A histidine on a strand of uracil phosphoribosyltransferase marked the target site, where both helices of a 65-residue minibinder and the loop between them met the enzyme. All structures and binding outcomes described here were computed, and none came from an assay.

Target: MTDTNPGGLVVFDHPLIRHKLTLIRDERTSHRLFRATLAQIAGLMVYEVTRSFETESFRVRTPLVETTGYRVRGTITVVPVLRAGSGMIDGILDIMPEARVGHLGMARDESTLEPKTYLSKLPKDLAAGPVILVDPMLATGGSASAAVRLLREAGATDLRMICLVAAPEGVARMRRDHPDLRIYAAALDERLNEKGYILPGLGDAGDRMYGTT

Starting binder: MKTLKEVTKEFLEDYDEDYEKQFNRYMKSGVFDSPEEFRKIYLSEMEEEYEHVLKRYFKRLKEQQ

Modelled complex:
């Protein structure tokens, strides 16, 4: 992986991620295989995303001796955007079960067509550690931008976003709204269509997660 | 094309598997005031998700005419 813009978009270039993303894109992939593969990609991505996380030392005892161990400094919080982001949490929490999970209930305001938060369930001390916003799809950037704003207002200071596929339009919006946010994507796709779907994309992540295709 | 019965059965099976997992995660995270609050919100969101599943299903039936 080559990281030429650490304060902006980082696109993964790993053969295993390319392989698994293809399964995600394939319309014939069952919803259960879709969920499992989405979690696997999220786990692989979080391994790299946490490379810059600080650790602190502590004493740990092996069955043989006491030695110095390490743990990530602070308390990690993972926050899914919409329900589709919850599938990514499976893979992340499998690797980091000690991480906390926040919940943002968001819906589109039918009068303005902009995202509206109707529920916020977040840990009170978000500044105490890294915060990871997850969403499989960075399309227009509306929901992601609103989520970032809300998390920062709630005290998050060490924040980044993970997604599977991103459209240039959504990346551009996030760069305008949150220029200091690092975004990690498994792929940067070509564009949005007129309905706001990412092309080539993977379809509707919610439909793929629940087998309505 | 799956039948509505098959879609609903798979949705309910997925709901059962998901509920315990999310409950444990969110209770451990301490972000809900009570288990009852979590359950109420979770059920409301799953109900909304099922309505989207139904809308998609019938849209596809219309497209097959």
């Amino acid at each position: 992986m080559t990281d030429t813009n650490p304060g902006g978009l980082v696109v993964f270039d790993h053969p295993l991620i390319r392989h698994k993303l293809t399964l995600i894109r394939d319309e014939r992939t069952s919803h259960r295989l879709f969920r499992a593969t989405l979690a696997q990609i999220a786990g692989l991505m979080v391994y790299e995303v946490t490379r810059s996380f600080e650790t602190e030392s502590f004493r740990v005892r092996t069955p043989l001796v006491e030695t110095t161990g390490y743990r990530v400094r602070g308390t990690i919080t993972v926050v899914p955007v919409l329900r589709a982001g919850s599938g990514m949490i499976d893979g992340i929490l499998d690797i980091m079960p000690e991480a906390r999970v926040g919940h943002l209930g968001m819906a589109r305001d039918e009068s303005t067509l902009e995202p509206k938060t109707y529920l916020s369930k977040l840990p009170k001390d978000l500044a105490a550690g890294p915060v990871i916003l997850v969403d499989p799809m960075l399309a227009t950037g509306g929901s992601a931008s609103a989520a970032v704003r809300l998390l920062r207002e709630a005290g998050a200071t060490d924040l980044r976003m993970i997604c599977l596929v991103a459209a240039p339009e959504g990346v551009a919006r996030m760069r305008r709204d949150h220029p200091d946010l690092r975004i990690y994507a498994a792929a940067l796709d070509e564009r949005l269509n007129e309905k706001g779907y990412i092309l080539p994309g993977l379809g509707d992540a919610g439909d793929r997660m629940y087998g309505t295709t | 094309m799956k039948t509505l019965k098959e879609v609903t059965k798979e949705f309910l099976e997925d709901y059962d598997e998901d509920y315990e997992k999310q409950f444990n995660r969110y209770m451990k995270s301490g972000v809900f005031d009570s288990p009852e609050e979590f359950r109420k919100i979770y059920l409301s969101e799953m109900e909304e998700e099922y309505e989207h599943v139904l809308k998609r299903y019938f849209k596809r039936l219309k497209e097959q005419q």

The first step applied the swaps S29L+E45D to the starting binder. Ser29 had rested against target Arg100 and hydrogen-bonded to the Val101 backbone, while Glu45 had bonded to target His103 and Tyr118. Our model estimated that the pair greatly diminished binding. No reliable pose emerged, but leucine cannot make side-chain hydrogen bonds and aspartate has less reach, so either could have hurt.

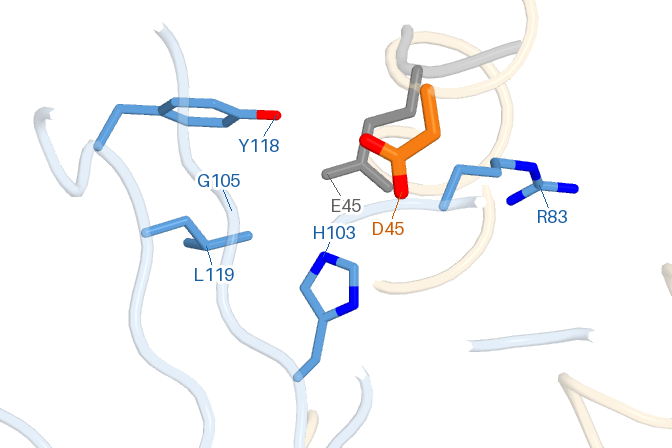
E45D, laid onto the earlier pose near target His103 and Tyr118, with the old side chain gray, the new one orange and target residues blue. Here and below, any dashes link polar atoms that lie close in one sampled model; the text goes by what most predictions agree on, which may be fewer bonds.

Next, again from the start, came K28W+E45H. Lys28 had hydrogen-bonded to the backbone of target Pro97, and Glu45 to target His103 and Tyr118. The prediction annotated this variant as strongly affinity-lowering. It could not be placed with confidence, though bulky rings may have fitted poorly where flexible polar chains had been.

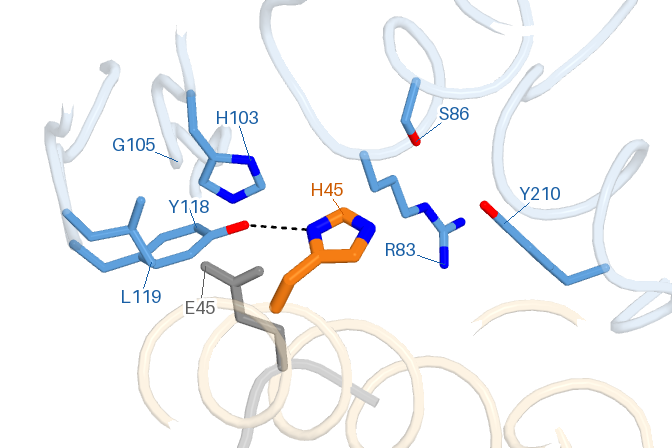
E45H near target Arg83, His103 and Tyr118.

E10N+R25W replaced a glutamate lying against target His31 and an arginine that crossed target Ile89 and Leu93 and paired with Asp90. Applied to this binder, the swaps were predicted to be beneficial for binding, and the variant became the running best. Trp25 lay on target Ser86, Ile89, Leu93 and Val101, and Asn10 hydrogen-bonded to the backbone of target Gly211. Binder Val7 and Phe11 also reached target Thr212. The indole probably suited that largely nonpolar patch, while the amide supplied a hydrogen-bond donor that glutamate lacks, but neither swap was tried alone.

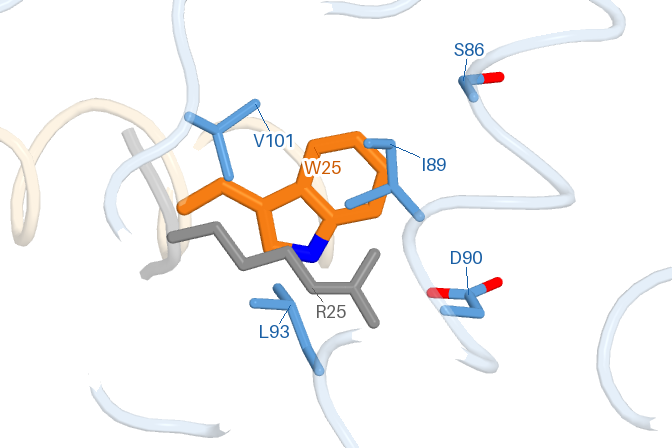
R25W among target Ser86, Ile89, Asp90, Leu93 and Val101.

In K2E+E45A, the old lysine had only grazed target Gly211 and Thr213, whereas the glutamate had held target His103 and Tyr118. Our model estimated that binding fell below that of the running best. Neither new residue kept a lasting contact, and binder Asn10 let go of target Gly211. The lost hydrogen bonds were a likely cause.

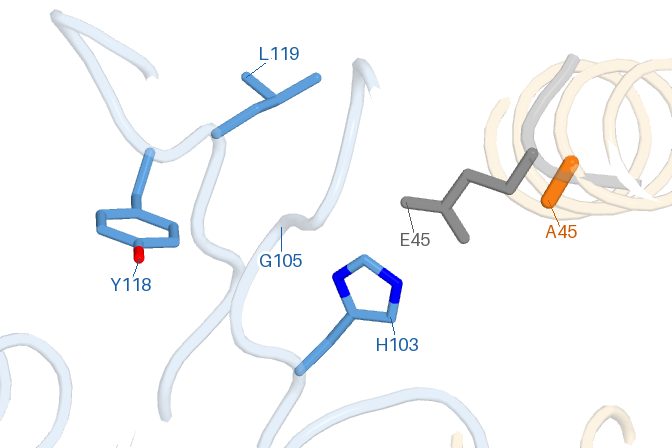
E45A near target His103, Tyr118 and Leu119.

F32A+R60M changed a loop phenylalanine nestled against target His103 and Lys121, and an arginine that paired with target Asp207, bonded to the Thr212 backbone and touched Thr213. The variant was annotated as sharply lowering predicted affinity. It gave no dependable pose. Removing the ring, the positive charge or both plausibly cost the binder an anchor.

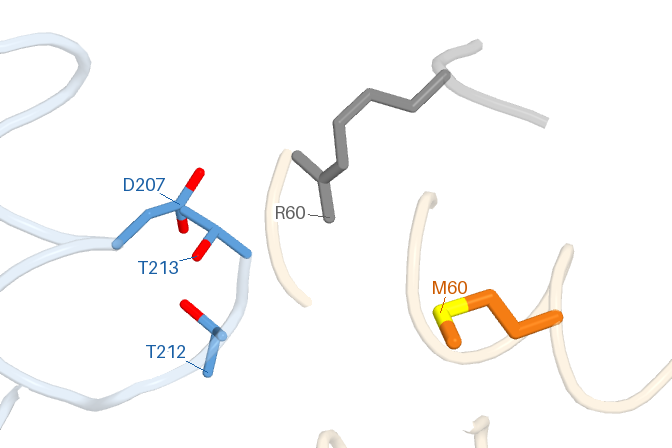
R60M, laid onto the earlier pose beside target Asp207, Thr212 and Thr213.

The single swap I41H altered an isoleucine resting on target Leu119. On the running best, it was predicted to be detrimental to binding. His41 kept that contact and hydrogen-bonded to target His103, but binder Phe32 lost target His103, and binder Glu45 lost target Tyr118. The new bond apparently came at too high a price to its neighbors.

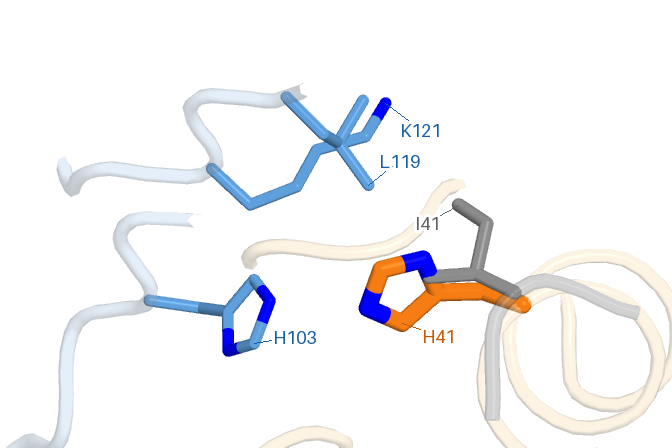
I41H near target His103, Leu119 and Lys121.

Q22S+V31M exchanged a glutamine that brushed target Ser86 and a valine seated on target Lys121, Leu122 and Pro123. Our model estimated a large loss of binding. Met31 touched the same residues, Ser22 made no lasting contact, and binder Tyr26 lost a hydrogen bond to target His103. These modest shifts did not explain so large a drop.

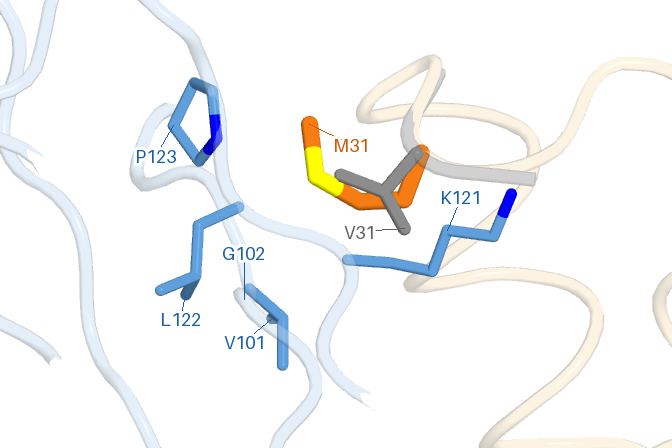
V31M beside target Lys121, Leu122 and Pro123.

M46F changed a methionine in the second helix that had no stable contact with the target. The prediction annotated it as affinity-enhancing, and it joined E10N+R25W in the running best. Phe46 made no stable contact either, although binder Phe11 regained a contact with target Tyr210, and binder Lys59 no longer sat near the like charge of target Lys195. The ring may have adjusted the binder's own packing, but the contacts offered no direct explanation.

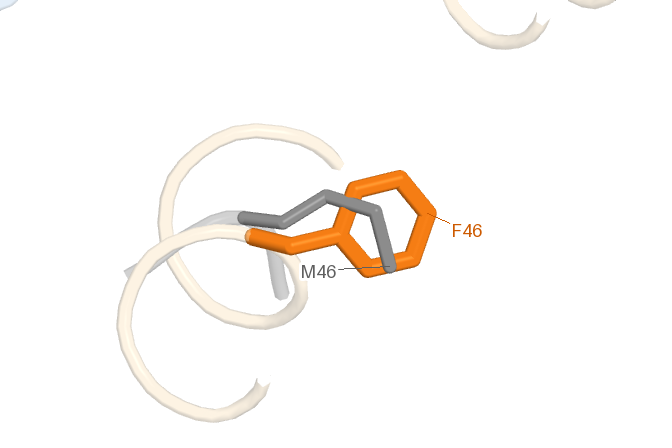
M46F, with no target residue close enough to be drawn.

K2H replaced a lysine that now leaned on target Gly211. Applied to this binder, it was predicted to be highly detrimental to binding. His2 found no lasting partner, and binder Asn10 lost its bond to target Gly211, as in the variant containing K2E. The long, positive lysine may have helped hold this end of the binder against the target's tail.

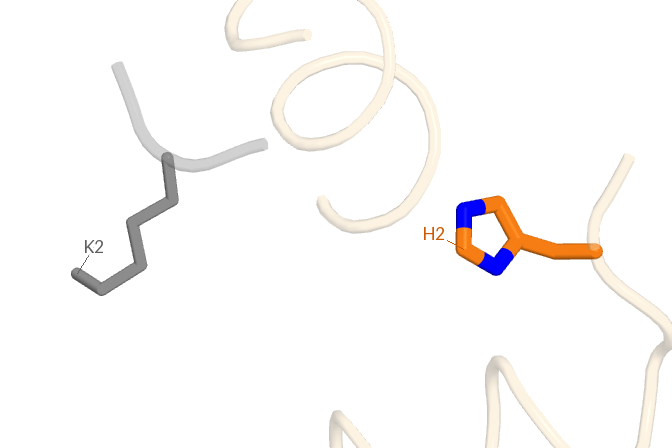
K2H, with the old binder laid onto the new pose and no target residue near enough to be drawn.

The following step was N10D+R60K. Asn10 had touched target His31 and bonded to Gly211, while Arg60 had engaged target Asp207, Thr212 and Thr213. Our model estimated that binding was greatly diminished. Asp10 retained only target His31, and Lys60 only bonded to the backbone of target Thr213. Aspartate lacks the amide's donor and lysine lacks arginine's forked head, so both may have loosened the grip on the tail.

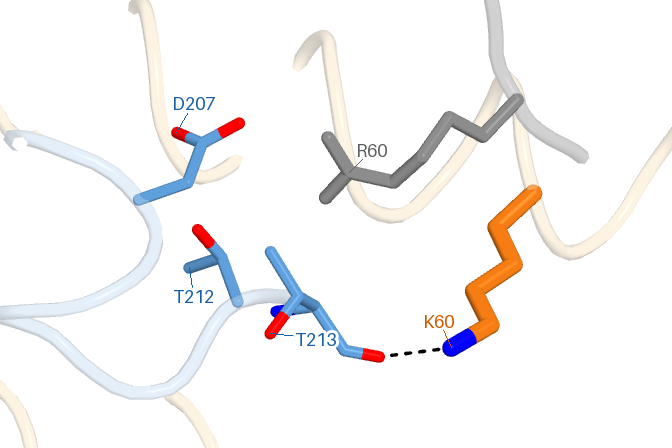
R60K beside target Asp207, Thr212 and Thr213.

D14E+E45D lengthened one acid and shortened another. Asp14 had contacted target His31, Arg32 and Tyr210, and Glu45 target His103 and Tyr118. Computationally, the variant was annotated as strongly affinity-lowering. Asp45 kept its hydrogen bonds and paired with target Arg83, but Glu14 had no stable partner, and binder Asn10 lost target Gly211. The trouble may therefore have lain along the first helix, though either swap could have shifted it.

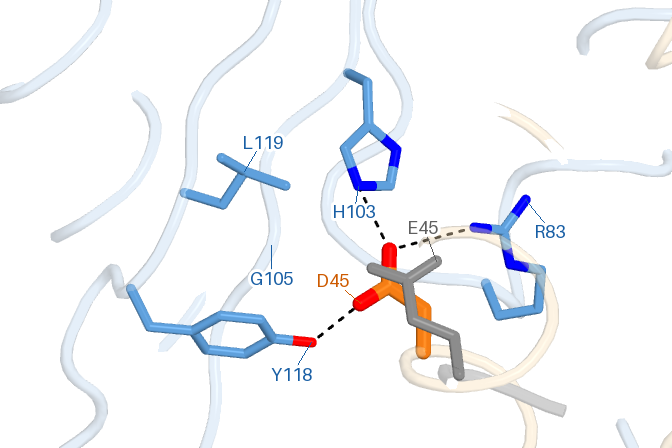
E45D near target Arg83, His103 and Tyr118.

In Y26D+E49K, the tyrosine had covered target Val101, Gly102 and His103 and bonded to the Gly102 backbone, while the glutamate had formed a salt bridge with target Arg83. Together, the swaps were predicted to be very harmful to binding. No trustworthy pose remained. Stripping a ring from the strand and placing lysine near an arginine were both plausible causes.

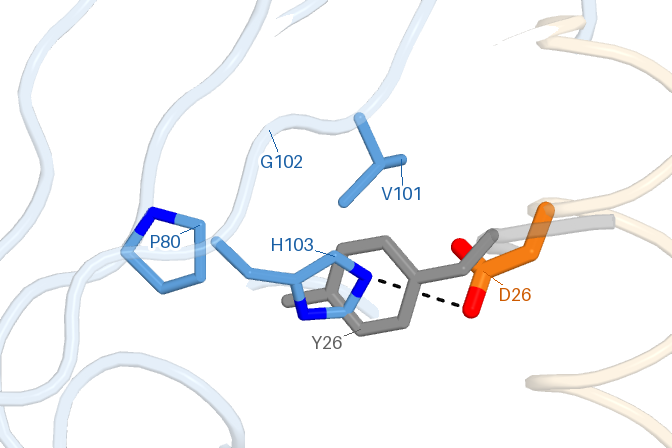
Y26D near target Pro80, Val101, Gly102 and His103.

D14V+Y15M changed adjacent residues. Asp14 had bonded to target His31, paired with Arg32 and touched Tyr210, which binder Tyr15 only skimmed. Our model estimated that the pair boosted binding, and both swaps entered the running best. Val14 lay against target Tyr210, and Met15 lightly touched target Arg83 and Tyr210. Binder Glu13 took over the salt bridge to target Arg32, and binder Trp25 gained a hydrogen bond to target Asp90. A compact nonpolar side chain may have suited the tyrosine ring, though the credit could not be divided between the swaps.

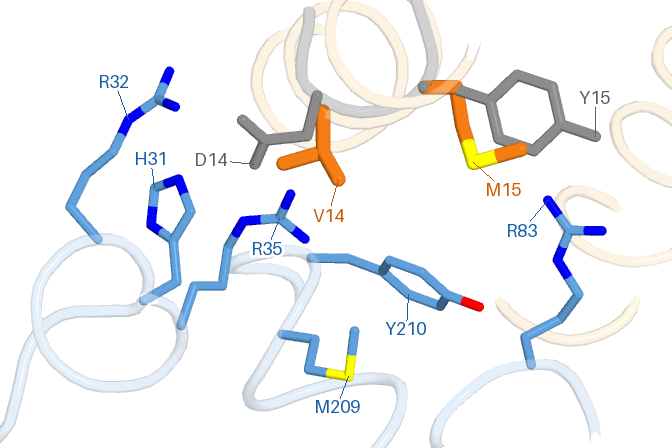
D14V+Y15M near target His31, Arg32, Arg83 and Tyr210.

E45V+R60S replaced the glutamate linking target Arg83, His103 and Tyr118, and the arginine spanning target Asp207, Thr212 and Thr213. The prediction annotated the variant as affinity-lowering. Neither new residue held on to the target, probably because short, uncharged side chains could not replace the salt bridges.

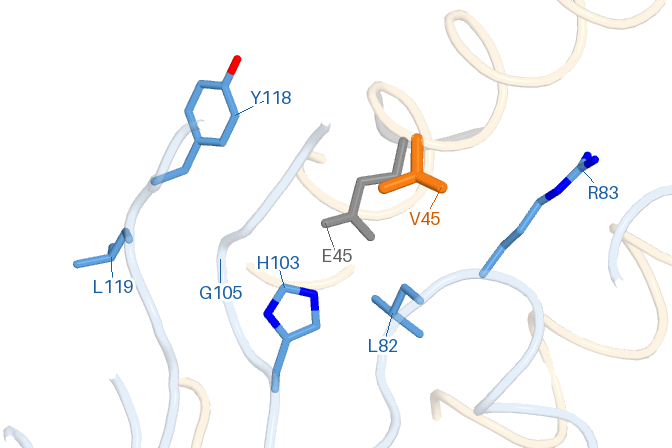
E45V near target Arg83, His103 and Tyr118.

In E13R+E49D, Glu13 had paired with target Arg32, and Glu49 had touched target Arg83 and bonded to Tyr210. Applied to the running best, the pair was predicted to be detrimental to binding. Asp49 kept both partners and formed a salt bridge with target Arg83, whereas Arg13 sat close to target Arg32. Repulsion between those last two arginines seemed the likelier cause.

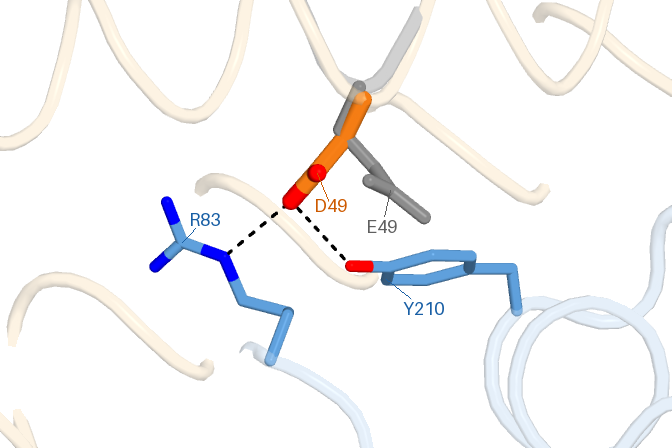
E49D beside target Arg83 and Tyr210.

The best design overall carried E10N+D14V+Y15M+R25W+M46F. It was predicted to bind far better than the start, with a confidently modelled interface.

Final binder: MKTLKEVTKNFLEVMDEDYEKQFNWYMKSGVFDSPEEFRKIYLSEFEEEYEHVLKRYFKRLKEQQ

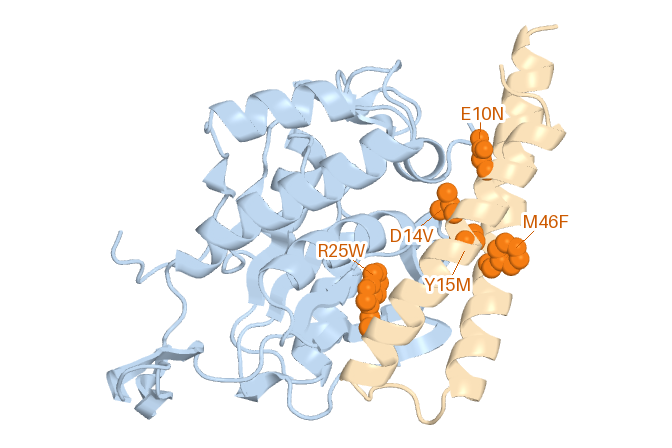
The final complex, with the target pale blue, the binder pale orange and side chains that differ from the start as orange spheres.

For this target, the predictions favored an aromatic center: binder Trp25 on the patch around target Ile89 and Leu93, with binder Tyr26 and Phe32 against target His103. Compact nonpolar residues suited binder positions 14, 31 and 41, and phenylalanine suited position 46, away from the interface. They also favored binder acids at 13, facing target Arg32, and at 45 and 49, around target Arg83, with Glu45 bonding to target His103 and Tyr118. The target's tail was best held by binder Lys2, Asn10 and Arg60.

The predictions disfavored variants that removed the central rings, put positive residues in place of those acids, placed histidine at binder position 2 or 41, or gave up hydrogen bonds to the target's backbone. Even charge-preserving swaps appeared in much weaker predicted binders, although most swaps came in pairs, leaving their individual effects uncertain.